Editing a nanobody against glycine cleavage system H protein

The surface considered here lies near the C-terminus of glycine cleavage system H protein from Coxiella burnetii. It is built from helical segments and neighbouring loops, and it mixes acidic and polar side chains with leucines, small residues and a lysine.

Target sequence: MAEFPAELYYSKNHEWMRKESDETFTVGITDHAQEQLGDLVFVELPETNIHVDAGDEVAVVESVKTAADVYSPLSGKVIEINNALENEPATVNRDPYGDGWLYRITIDDEKELNDLLDADGYQTLIEAES

Starting nanobody sequence: EVQLVESGGGLVQPGRSLTLSCAASGFTVSGKHMGWYRQAPGKQRELVAAIVGVVPVYADSVKGRFTISRDNAKNSIYLQMNSLRPEDTALYYCARRWLDDNGEPPFVWGQGTQVTVSS

This is the structural model for those sequences.
């Protein structure tokens, strides 16, 4: 059964975001998304210091079954990437909300958070797609 | 006491439109997780559309045809149903889903309004 941590924001594209104490946001794919993809064999992460708009393709995750784009849920600047995933992409499967994070951003406008789902809303999205 | 009252159902021909309304009392709809569900005879109740804050969510079977909306001034939510098909025939329920309960999402349900799509 997929896990939906209550403190996170979720996108319709199956990304999660966590607001950190320094006002940055950590981004990853949800437990539901990694289950649908299967074991990852490759993760392509963005370069740091690039600006992205909400909805931009930022990263790629690839399993033996398929590849999927990872979109940015918010507009902002990429400030950090998870370099560990280069050698161990399956960390995303094992710990999607922890060590399996993909990248971190500062955001342009906190009002964009109003366009994201909370855990209950994301769970509802999954029900709607089933 | 919390109540939801649906209206606007009826018998319509395929390809036509209906607007369902849900008036809430005992709480304000603003910011709440509200939704429309439906149950056809012999089937389980299924999600049709929900509105979470300002974000609408739709079942794949109704995307592009149905629109959920919220009117905070009237303390109501609506479901605009366009291009109706016979498979949309069901009892439609308005629901509120609690976000702030202890991990179990209880619902408040209305009594439902019947939509029948038939030639």
């Amino acid at each position: 059964m997929a896990e939906f941590p209550a403190e996170l924001y979720y996108s319709k594209n199956h990304e999660w975001m966590r607001k950190e104490s320094d006002e940055t946001f950590t981004v990853g794919i949800t437990d539901h998304a990694q289950e649908q993809l299967g074991d990852l064999v490759f993760v392509e992460l963005p370069e740091t210091n690039i600006h992205v708009d909400a909805g931009d393709e930022v990263a790629v995750v690839e399993s033996v079954k398929t590849a999927a784009d990872v979109y940015s849920p918010l507009s902002g600047k990429v400030i950090e990437i998870n370099n560990a995933l280069e050698n161990e992409p399956a960390t995303v499967n094992r710990d999607p909300y922890g060590d399996g994070w993909l990248y971190r951003i500062t955001i342009d406008d906190e009002k964009e958070l109003n366009d994201l789902l909370d855990a209950d809303g994301y769970q509802t999205l999954i029900e709607a797609e089933s | 006491e919390v109540q939801l009252v649906e209206s606007g159902g009826g018998l319509v021909q395929p390809g036509r439109s209906l607007t369902l309304s849900c008036a809430a009392s005992g709480f304000t709809v603003s910011g709440k997780h509200m939704g429309w569900y439906r149950q056809a005879p012999g089937k389980q109740r299924e999600l049709v559309a929900a509105i979470v804050g300002v974000v609408p969510v739709y079942a794949d079977s109704v995307k592009g045809r149905f629109t959920i909306s919220r009117d905070n001034a009237k303390n109501s939510i609506y479901l605009q149903m366009n291009s109706l098909r016979p498979e949309d025939t069901a009892l439609y329920y308005c629901a509120r889903r609690w976000l702030d309960d202890n991990g179990e999402p209880p619902f408040v349900w209305g009594q439902g309004t019947q939509v029948t799509v038939s030639s």

Nothing here was measured: all structures and binding outcomes are computational predictions. Each design was made from the best one so far, called the parent, and compared with it. Residues are numbered sequentially along each chain, without an antibody numbering scheme. The first parent was the starting nanobody, which could not be placed reliably on the target.

The sequence containing V54L, V55L, P56W and P105K was predicted to bind the target more loosely than the parent. These edits enlarged three consecutive CDR2 side chains and put a positive charge in CDR3. Neither sequence had a dependable pose, so contacts could not explain the loss, and the edits were dropped.

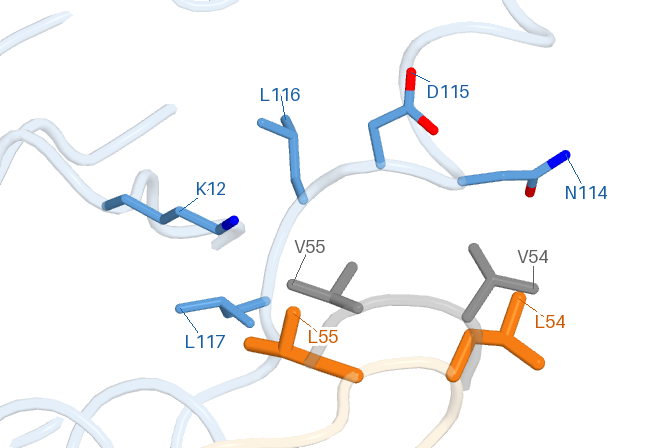
V55L and V54L, with old side chains in gray, new ones in orange, and target Lys12, Asp115 and Leu117 among the residues in blue. The close-ups each come from a single predicted structure, whose polar contacts are dashed; the discussion ignores those that don't recur across predictions.

My read on H33N, V54N, V55E and L99Y was a predicted loss in affinity. The design shortened a CDR1 side chain, made CDR2 more polar and added an aromatic ring to CDR3. Its position on the target also remained uncertain, and the starting sequence was kept.

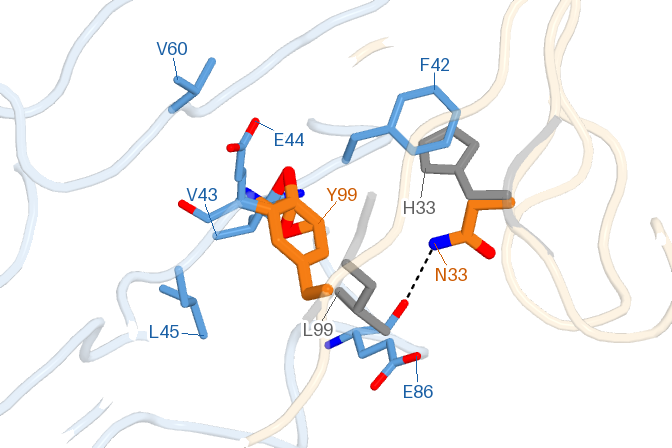
L99Y and H33N near target Phe42, Val43 and Glu44, with the parent overlaid on the new pose.

H33N, V57I and N102S together weakened predicted binding. This design made a modest change in each CDR, but again offered no trustworthy interface to interpret. The parent stayed as it was.

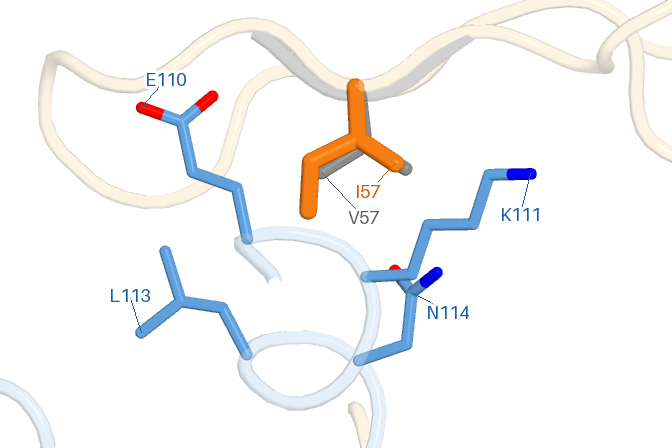
V57I near target Glu110, Lys111, Leu113 and Asn114, with the parent overlaid on the new pose.

The sequence containing V57I alone was predicted to bind far more tightly, and it became the parent. The nanobody now had a well-defined pose, with Ile57 of CDR2 resting against target Thr124 and Leu125. Isoleucine keeps the branched base of valine and adds one carbon, which plausibly let it fit more snugly against the helix. The same edit had just been part of a losing design, a reminder that a group of edits can conceal a useful one.

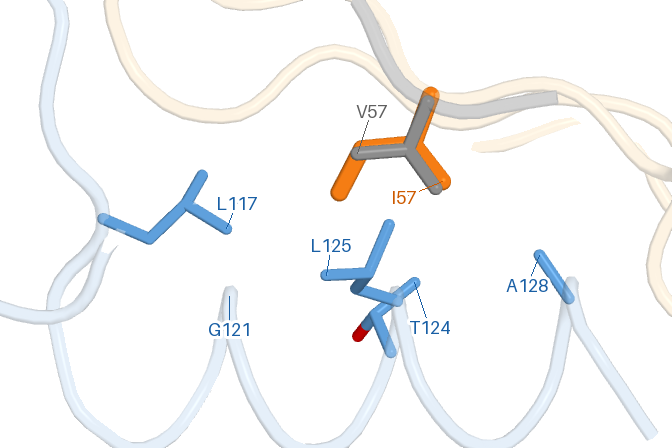
V57I beside target Gly121, Thr124, Leu125 and Ala128.

My read on H33R, P56E and A59W was a large loss in predicted affinity. In the parent, His33 of CDR1 packed against and hydrogen-bonded to target Asp120 and Thr124. In CDR2, Pro56 made a backbone hydrogen bond to target Lys12, and Ala59 grazed target Ala128. The edited design lost its defined pose and was set aside. The bulkier arginine or tryptophan may have crowded the helix, though neither was tested alone.

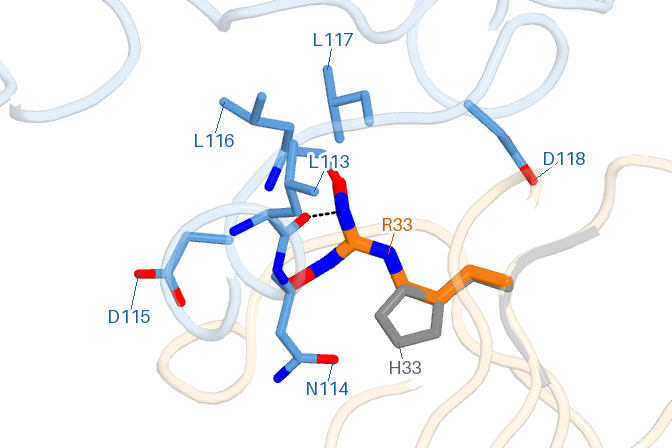
H33R near target residues Leu113 to Asp118, with the parent overlaid on the new pose.

H33N by itself probably weakened predicted binding, and it was not kept. The binder's Asn33 still hydrogen-bonded to target Asp120, but lost the bond to target Thr124 and the packing that the histidine ring had supplied. New packing of binder Val52 on target Leu117, and of binder Leu99 on target Gln123, apparently did not make up the difference.

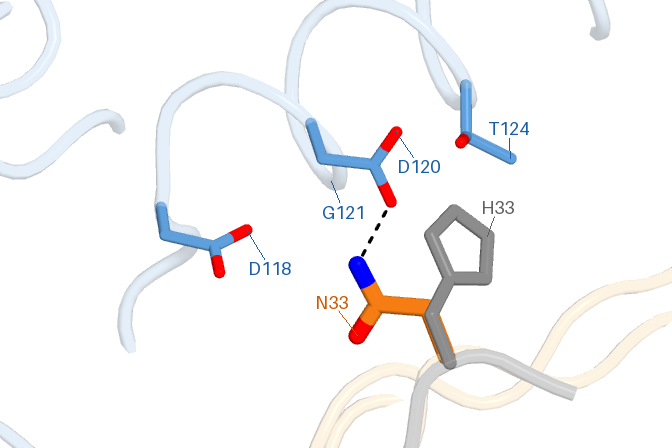
H33N beside target Asp118, Asp120, Gly121 and Thr124.

The sequence containing A50S, V52N, V55F and Y58I was predicted to bind far more loosely. In the parent's CDR2, Val52 lay against target Gly121 and Val55 against target Asp115 and Leu117, while binder Ala50 and Tyr58 only skimmed the helix. No reliable pose survived, and the edits were discarded. A polar amide at 52 or a large ring at 55 may have suited these close-fitting sites poorly.

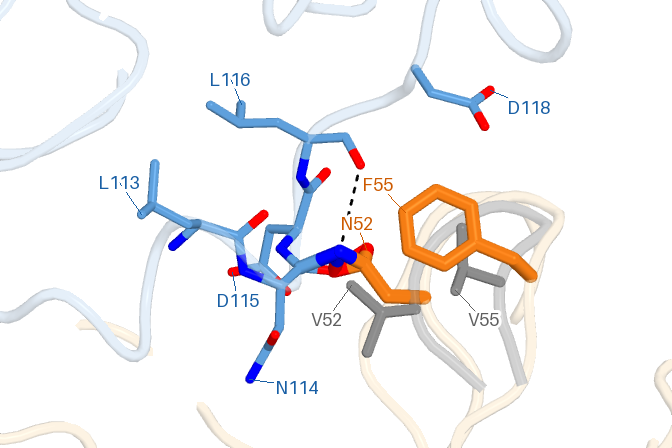
V52N and V55F near target Asn114, Asp115 and Leu116, with the parent overlaid on the new pose.

I read I57L, A59F and R97N as a large predicted loss in affinity. The parent's Ile57 had packed against target Thr124 and Leu125, its Ala59 had brushed target Ala128, and its Arg97 in CDR3 had formed a salt bridge with target Asp120. The new design could not be placed with confidence and was dropped. Asparagine has neither the charge nor the reach of arginine, so the missing salt bridge was a reasonable suspect, as were the altered shapes at 57 and 59.

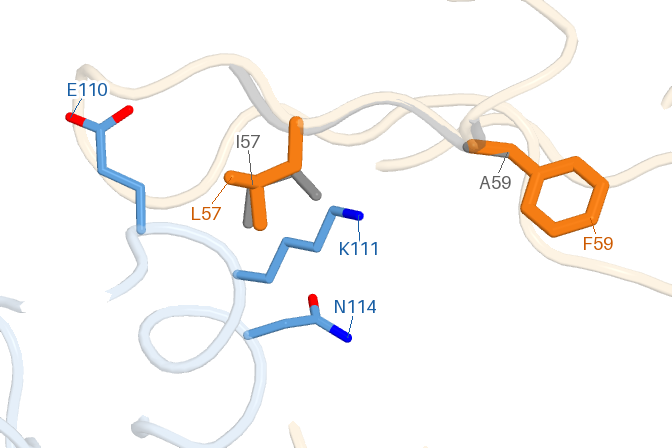
I57L and A59F near target Glu110, Lys111 and Asn114, with the parent overlaid on the new pose.

H33N, V54N and P56E improved predicted binding, and all three were carried forward. This time binder Asn33 hydrogen-bonded to target Thr124 as well as Asp120, which may explain why it fared better than it had alone. Binder Asn54 lightly touched target Asn114, as valine had, and also reached target Asp115. Binder Glu56 kept the backbone hydrogen bond to target Lys12, a kind of contact that needs no particular side chain. The gain could not be assigned to any one edit.

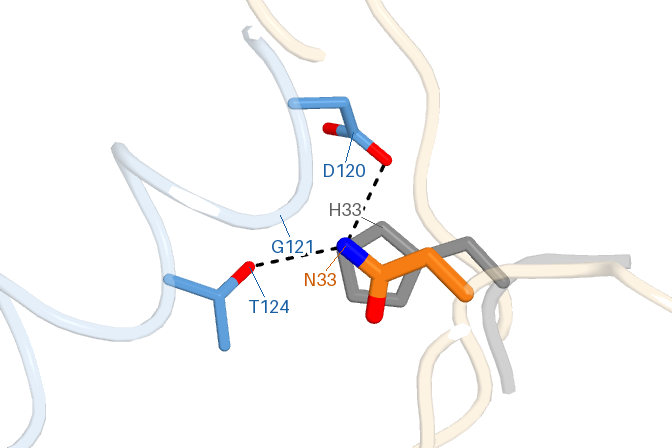
H33N beside target Asp120, Gly121 and Thr124.

The sequence containing K32L, V52P, V55I and F107Y was predicted to bind more tightly, and it became the parent. Binder Pro52 covered target Leu117 and Gly121, and binder Ile55 covered target Lys12, Asp115 and Leu117, just as the valines had. Position 32 in CDR1 had no lasting contact before or after, while Tyr107 in CDR3 gained a glancing one with target Glu127. The contacts changed too little to explain the gain, although proline may have stiffened CDR2 and isoleucine may have filled its site better.

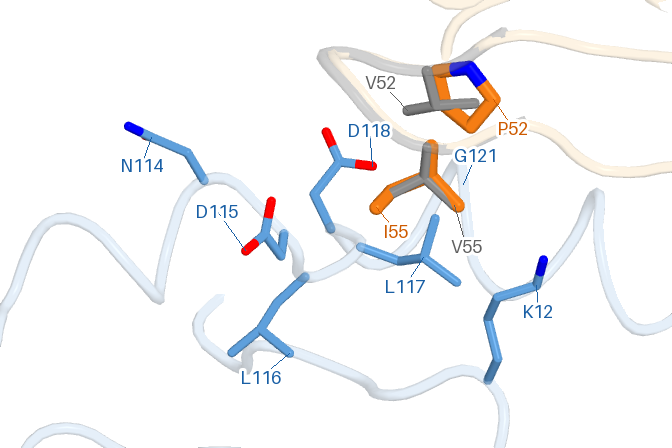
V55I and V52P beside target Lys12, Asp115, Leu117 and Gly121.

My read on N54R, E56T and N102S was a large drop in predicted affinity. The parent's Asn54 had only grazed target Asn114, its Glu56 had a backbone hydrogen bond to target Lys12, and its Asn102 in CDR3 had no persistent contact. Such modest contacts did not explain why the pose became unreliable. The edits were not kept.

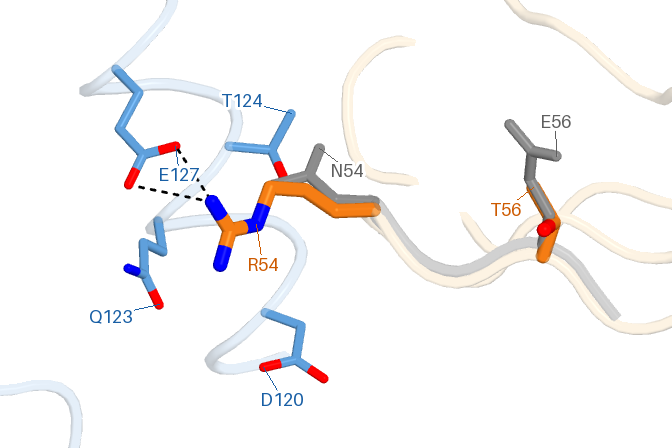
N54R and E56T near target Asp120, Gln123, Thr124 and Glu127, with the parent overlaid on the new pose.

P52V, I55V and I57V greatly weakened predicted binding and were rejected. They restored the starting valines at the CDR2 positions that lay across target Leu117, Gly121, Thr124 and Leu125, and the defined pose disappeared. This agreed with the earlier effect of V57I alone, though the other reversions could also have contributed.

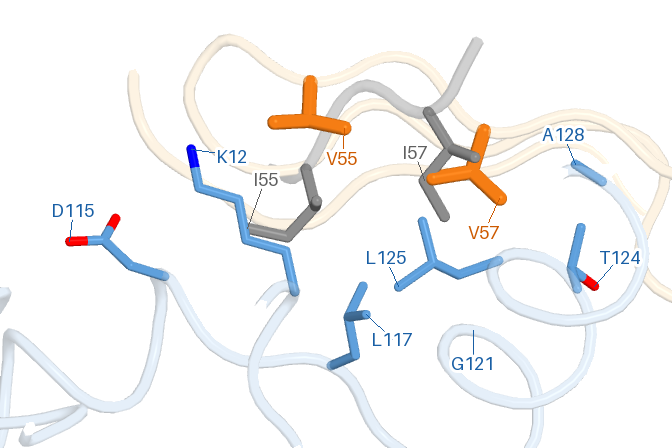
I57V and I55V with target Lys12, Leu117, Thr124 and Leu125.

The sequence containing N33H, P52V and I55V was predicted to bind far more loosely, so the parent stood. The edits affected the hydrogen bonds to target Asp120 and Thr124 and the packing around target Leu117, and no dependable pose remained despite binder Ile57. Yet all three restored residues had been present in an earlier, well-placed parent. Their effect seemed to depend on the other edits accumulated since then.

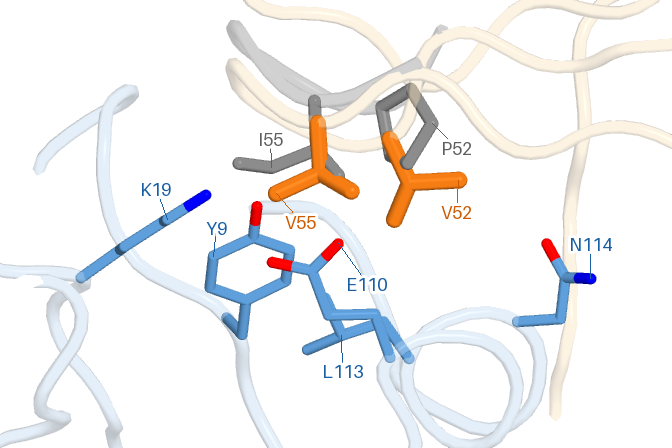
I55V and P52V near target Tyr9, Lys19 and Leu113, with the parent overlaid on the new pose.

I read P52F, I57W, W98N and L99H as a large predicted loss in affinity. The parent's Pro52 and Ile57 had sat against target Gly121 and Thr124, among others. In CDR3, Leu99 had packed against target Ala119 and Asp120, and Trp98 had brushed the latter. The design had no reliable placement and was dropped. Large rings at 52 and 57 may have held CDR2 away from the helix, and the more polar CDR3 may have added to the loss.

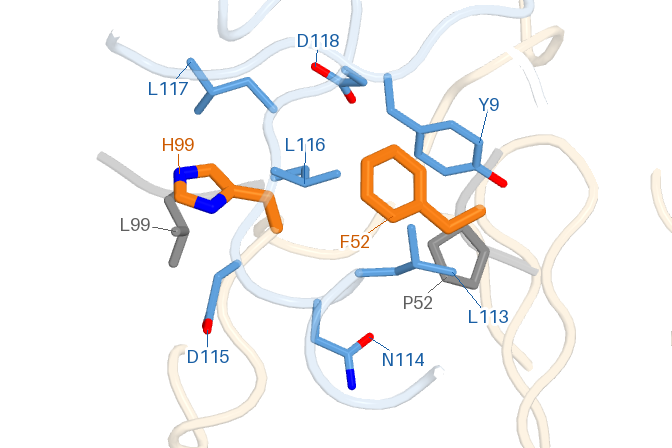
P52F and L99H near target Tyr9 and Leu113 to Asp118, with the parent overlaid on the new pose.

N54R alone had no real effect on predicted binding, and the parent kept Asn54. The arginine replaced a light touch on target Asn114 with a salt bridge to target Asp115, and binder Leu99 gained packing on target Gln123. Salt bridges at the rim of an interface often yield little because both charges are already well solvated by water, which may have been the case here.

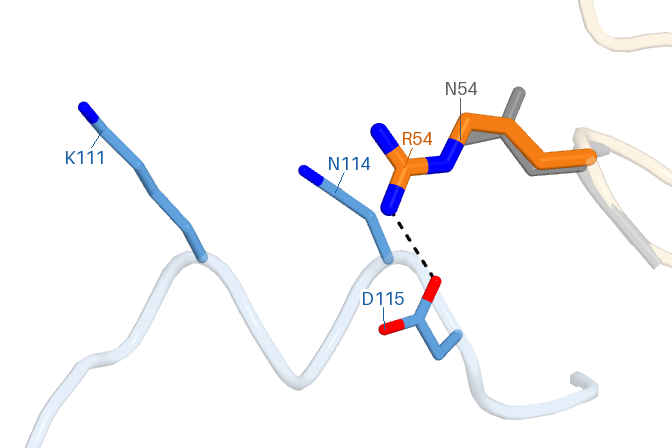
N54R beside target Lys111, Asn114 and Asp115.

The sequence containing N54R, N102S and P106V was predicted to bind more tightly, and it became the parent. Binder Arg54 now packed against target Asn114, while CDR3 positions 102 and 106 had no stable target contact before or after. Elsewhere in that loop, Arg97 gained a hydrogen bond to the backbone of target Asp120 and lost a salt bridge to target Glu127, and binder Leu99 reached target Gln123. Since N54R alone had been neutral, the CDR3 edits may have helped by reshaping their loop, with or without help from the arginine.

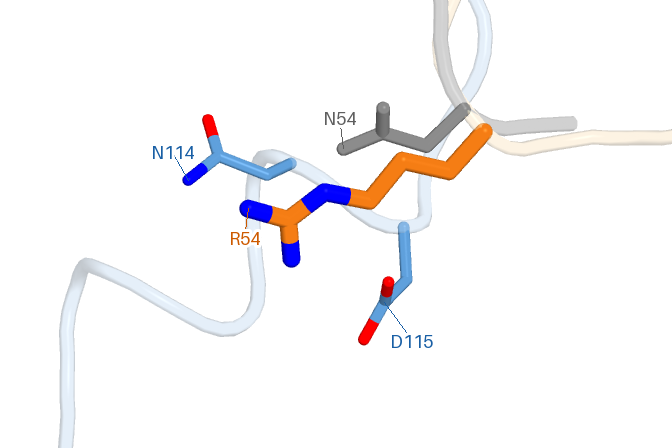
N54R beside target Asn114 and Asp115.

My read on W98R was no real difference in predicted affinity. Like tryptophan, arginine at this CDR3 position only brushed target Asp120, forming no salt bridge despite its opposite charge. Added packing of binder Ile55 on target Leu116 and of binder Arg97 on target Asp120 brought no evident benefit, and the edit was not kept.

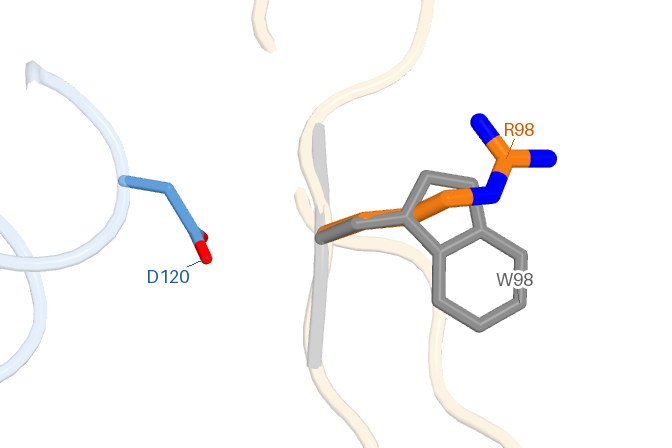
W98R beside target Asp120.

W98L left predicted binding about the same, and the parent was retained. Leucine made the same marginal contact with target Asp120, suggesting that little rested on this side chain. Binder Ile55 picked up target Leu116, while binder Leu99 lost its contact with target Gln123.

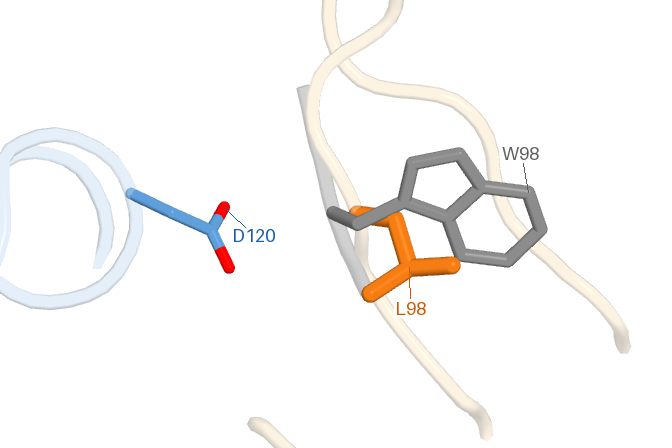
W98L beside target Asp120.

The sequence containing Y58I was predicted to bind about as tightly as the parent, and it was not adopted. Either residue at this CDR2 position only grazed target Ala128. Binder Asp60 gained a backbone hydrogen bond with target Ala128 and packing on target Glu129, binder Ile55 reached target Leu116, and binder Leu99 left target Gln123. These shifts around the edge apparently added up to little.

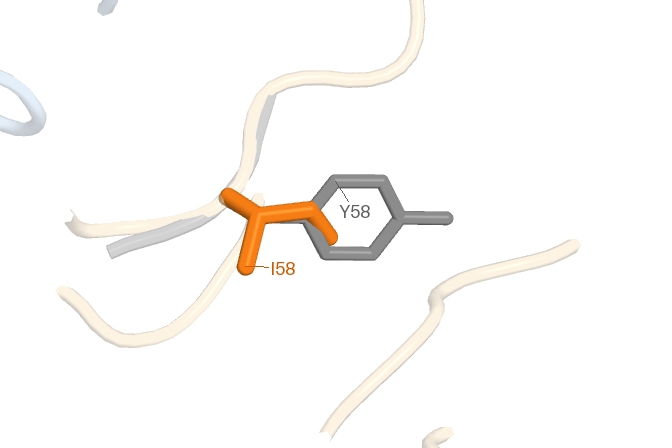
Y58I in the binder, with no target residue near enough to be drawn.

The best design overall was the one that added N54R, N102S and P106V. Relative to the start it carried K32L, H33N, V52P, V54R, V55I, P56E, V57I, N102S, P106V and F107Y. It had a confidently modelled interface and was predicted to bind far more tightly than the starting nanobody.

Final nanobody sequence: EVQLVESGGGLVQPGRSLTLSCAASGFTVSGLNMGWYRQAPGKQRELVAAIPGRIEIYADSVKGRFTISRDNAKNSIYLQMNSLRPEDTALYYCARRWLDDSGEPVYVWGQGTQVTVSS

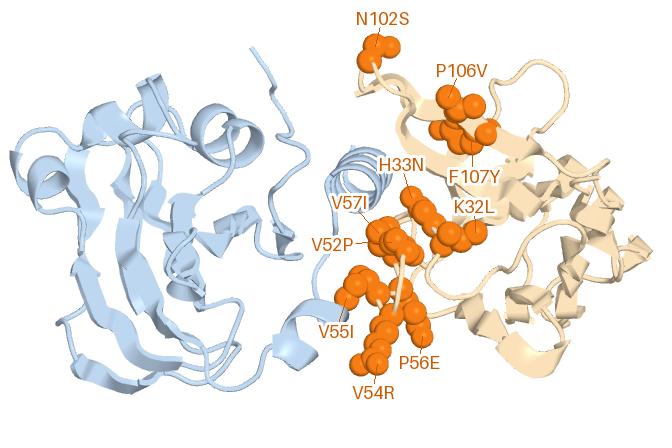
The whole final complex, with the target in pale blue, the binder in pale orange and side chains that differ from the start as orange spheres.

Against this target, the predictions favored compact nonpolar side chains in CDR2: Ile57 on target Thr124 and Leu125, Pro52 on target Leu117 and Gly121, and Ile55 on target Lys12, Asp115 and Leu117. Of these, only Ile57 showed its predicted benefit as a single edit. Leu47 of the binder's framework extended the packing to target Thr124, Glu127 and Ala128, and Leu99 of CDR3 covered target Ala119, Asp120 and Gln123.

The predictions also favored hydrogen-bond donors and a positive charge around target Asp120. Binder Asn33 linked it with target Thr124, while binder Arg97 formed a salt bridge with it and hydrogen-bonded to its backbone and to target Gln123. Binder Glu56 added a backbone bond to target Lys12. Binder positions 54, 58 and 98 tolerated the single edits tried there but gained nothing from them.

The predictions argued against aromatic bulk at binder positions 52, 55, 57 and 59, against returning the CDR2 packing residues to valine, and against removing Arg97, although each of these cautions came from edits made in groups.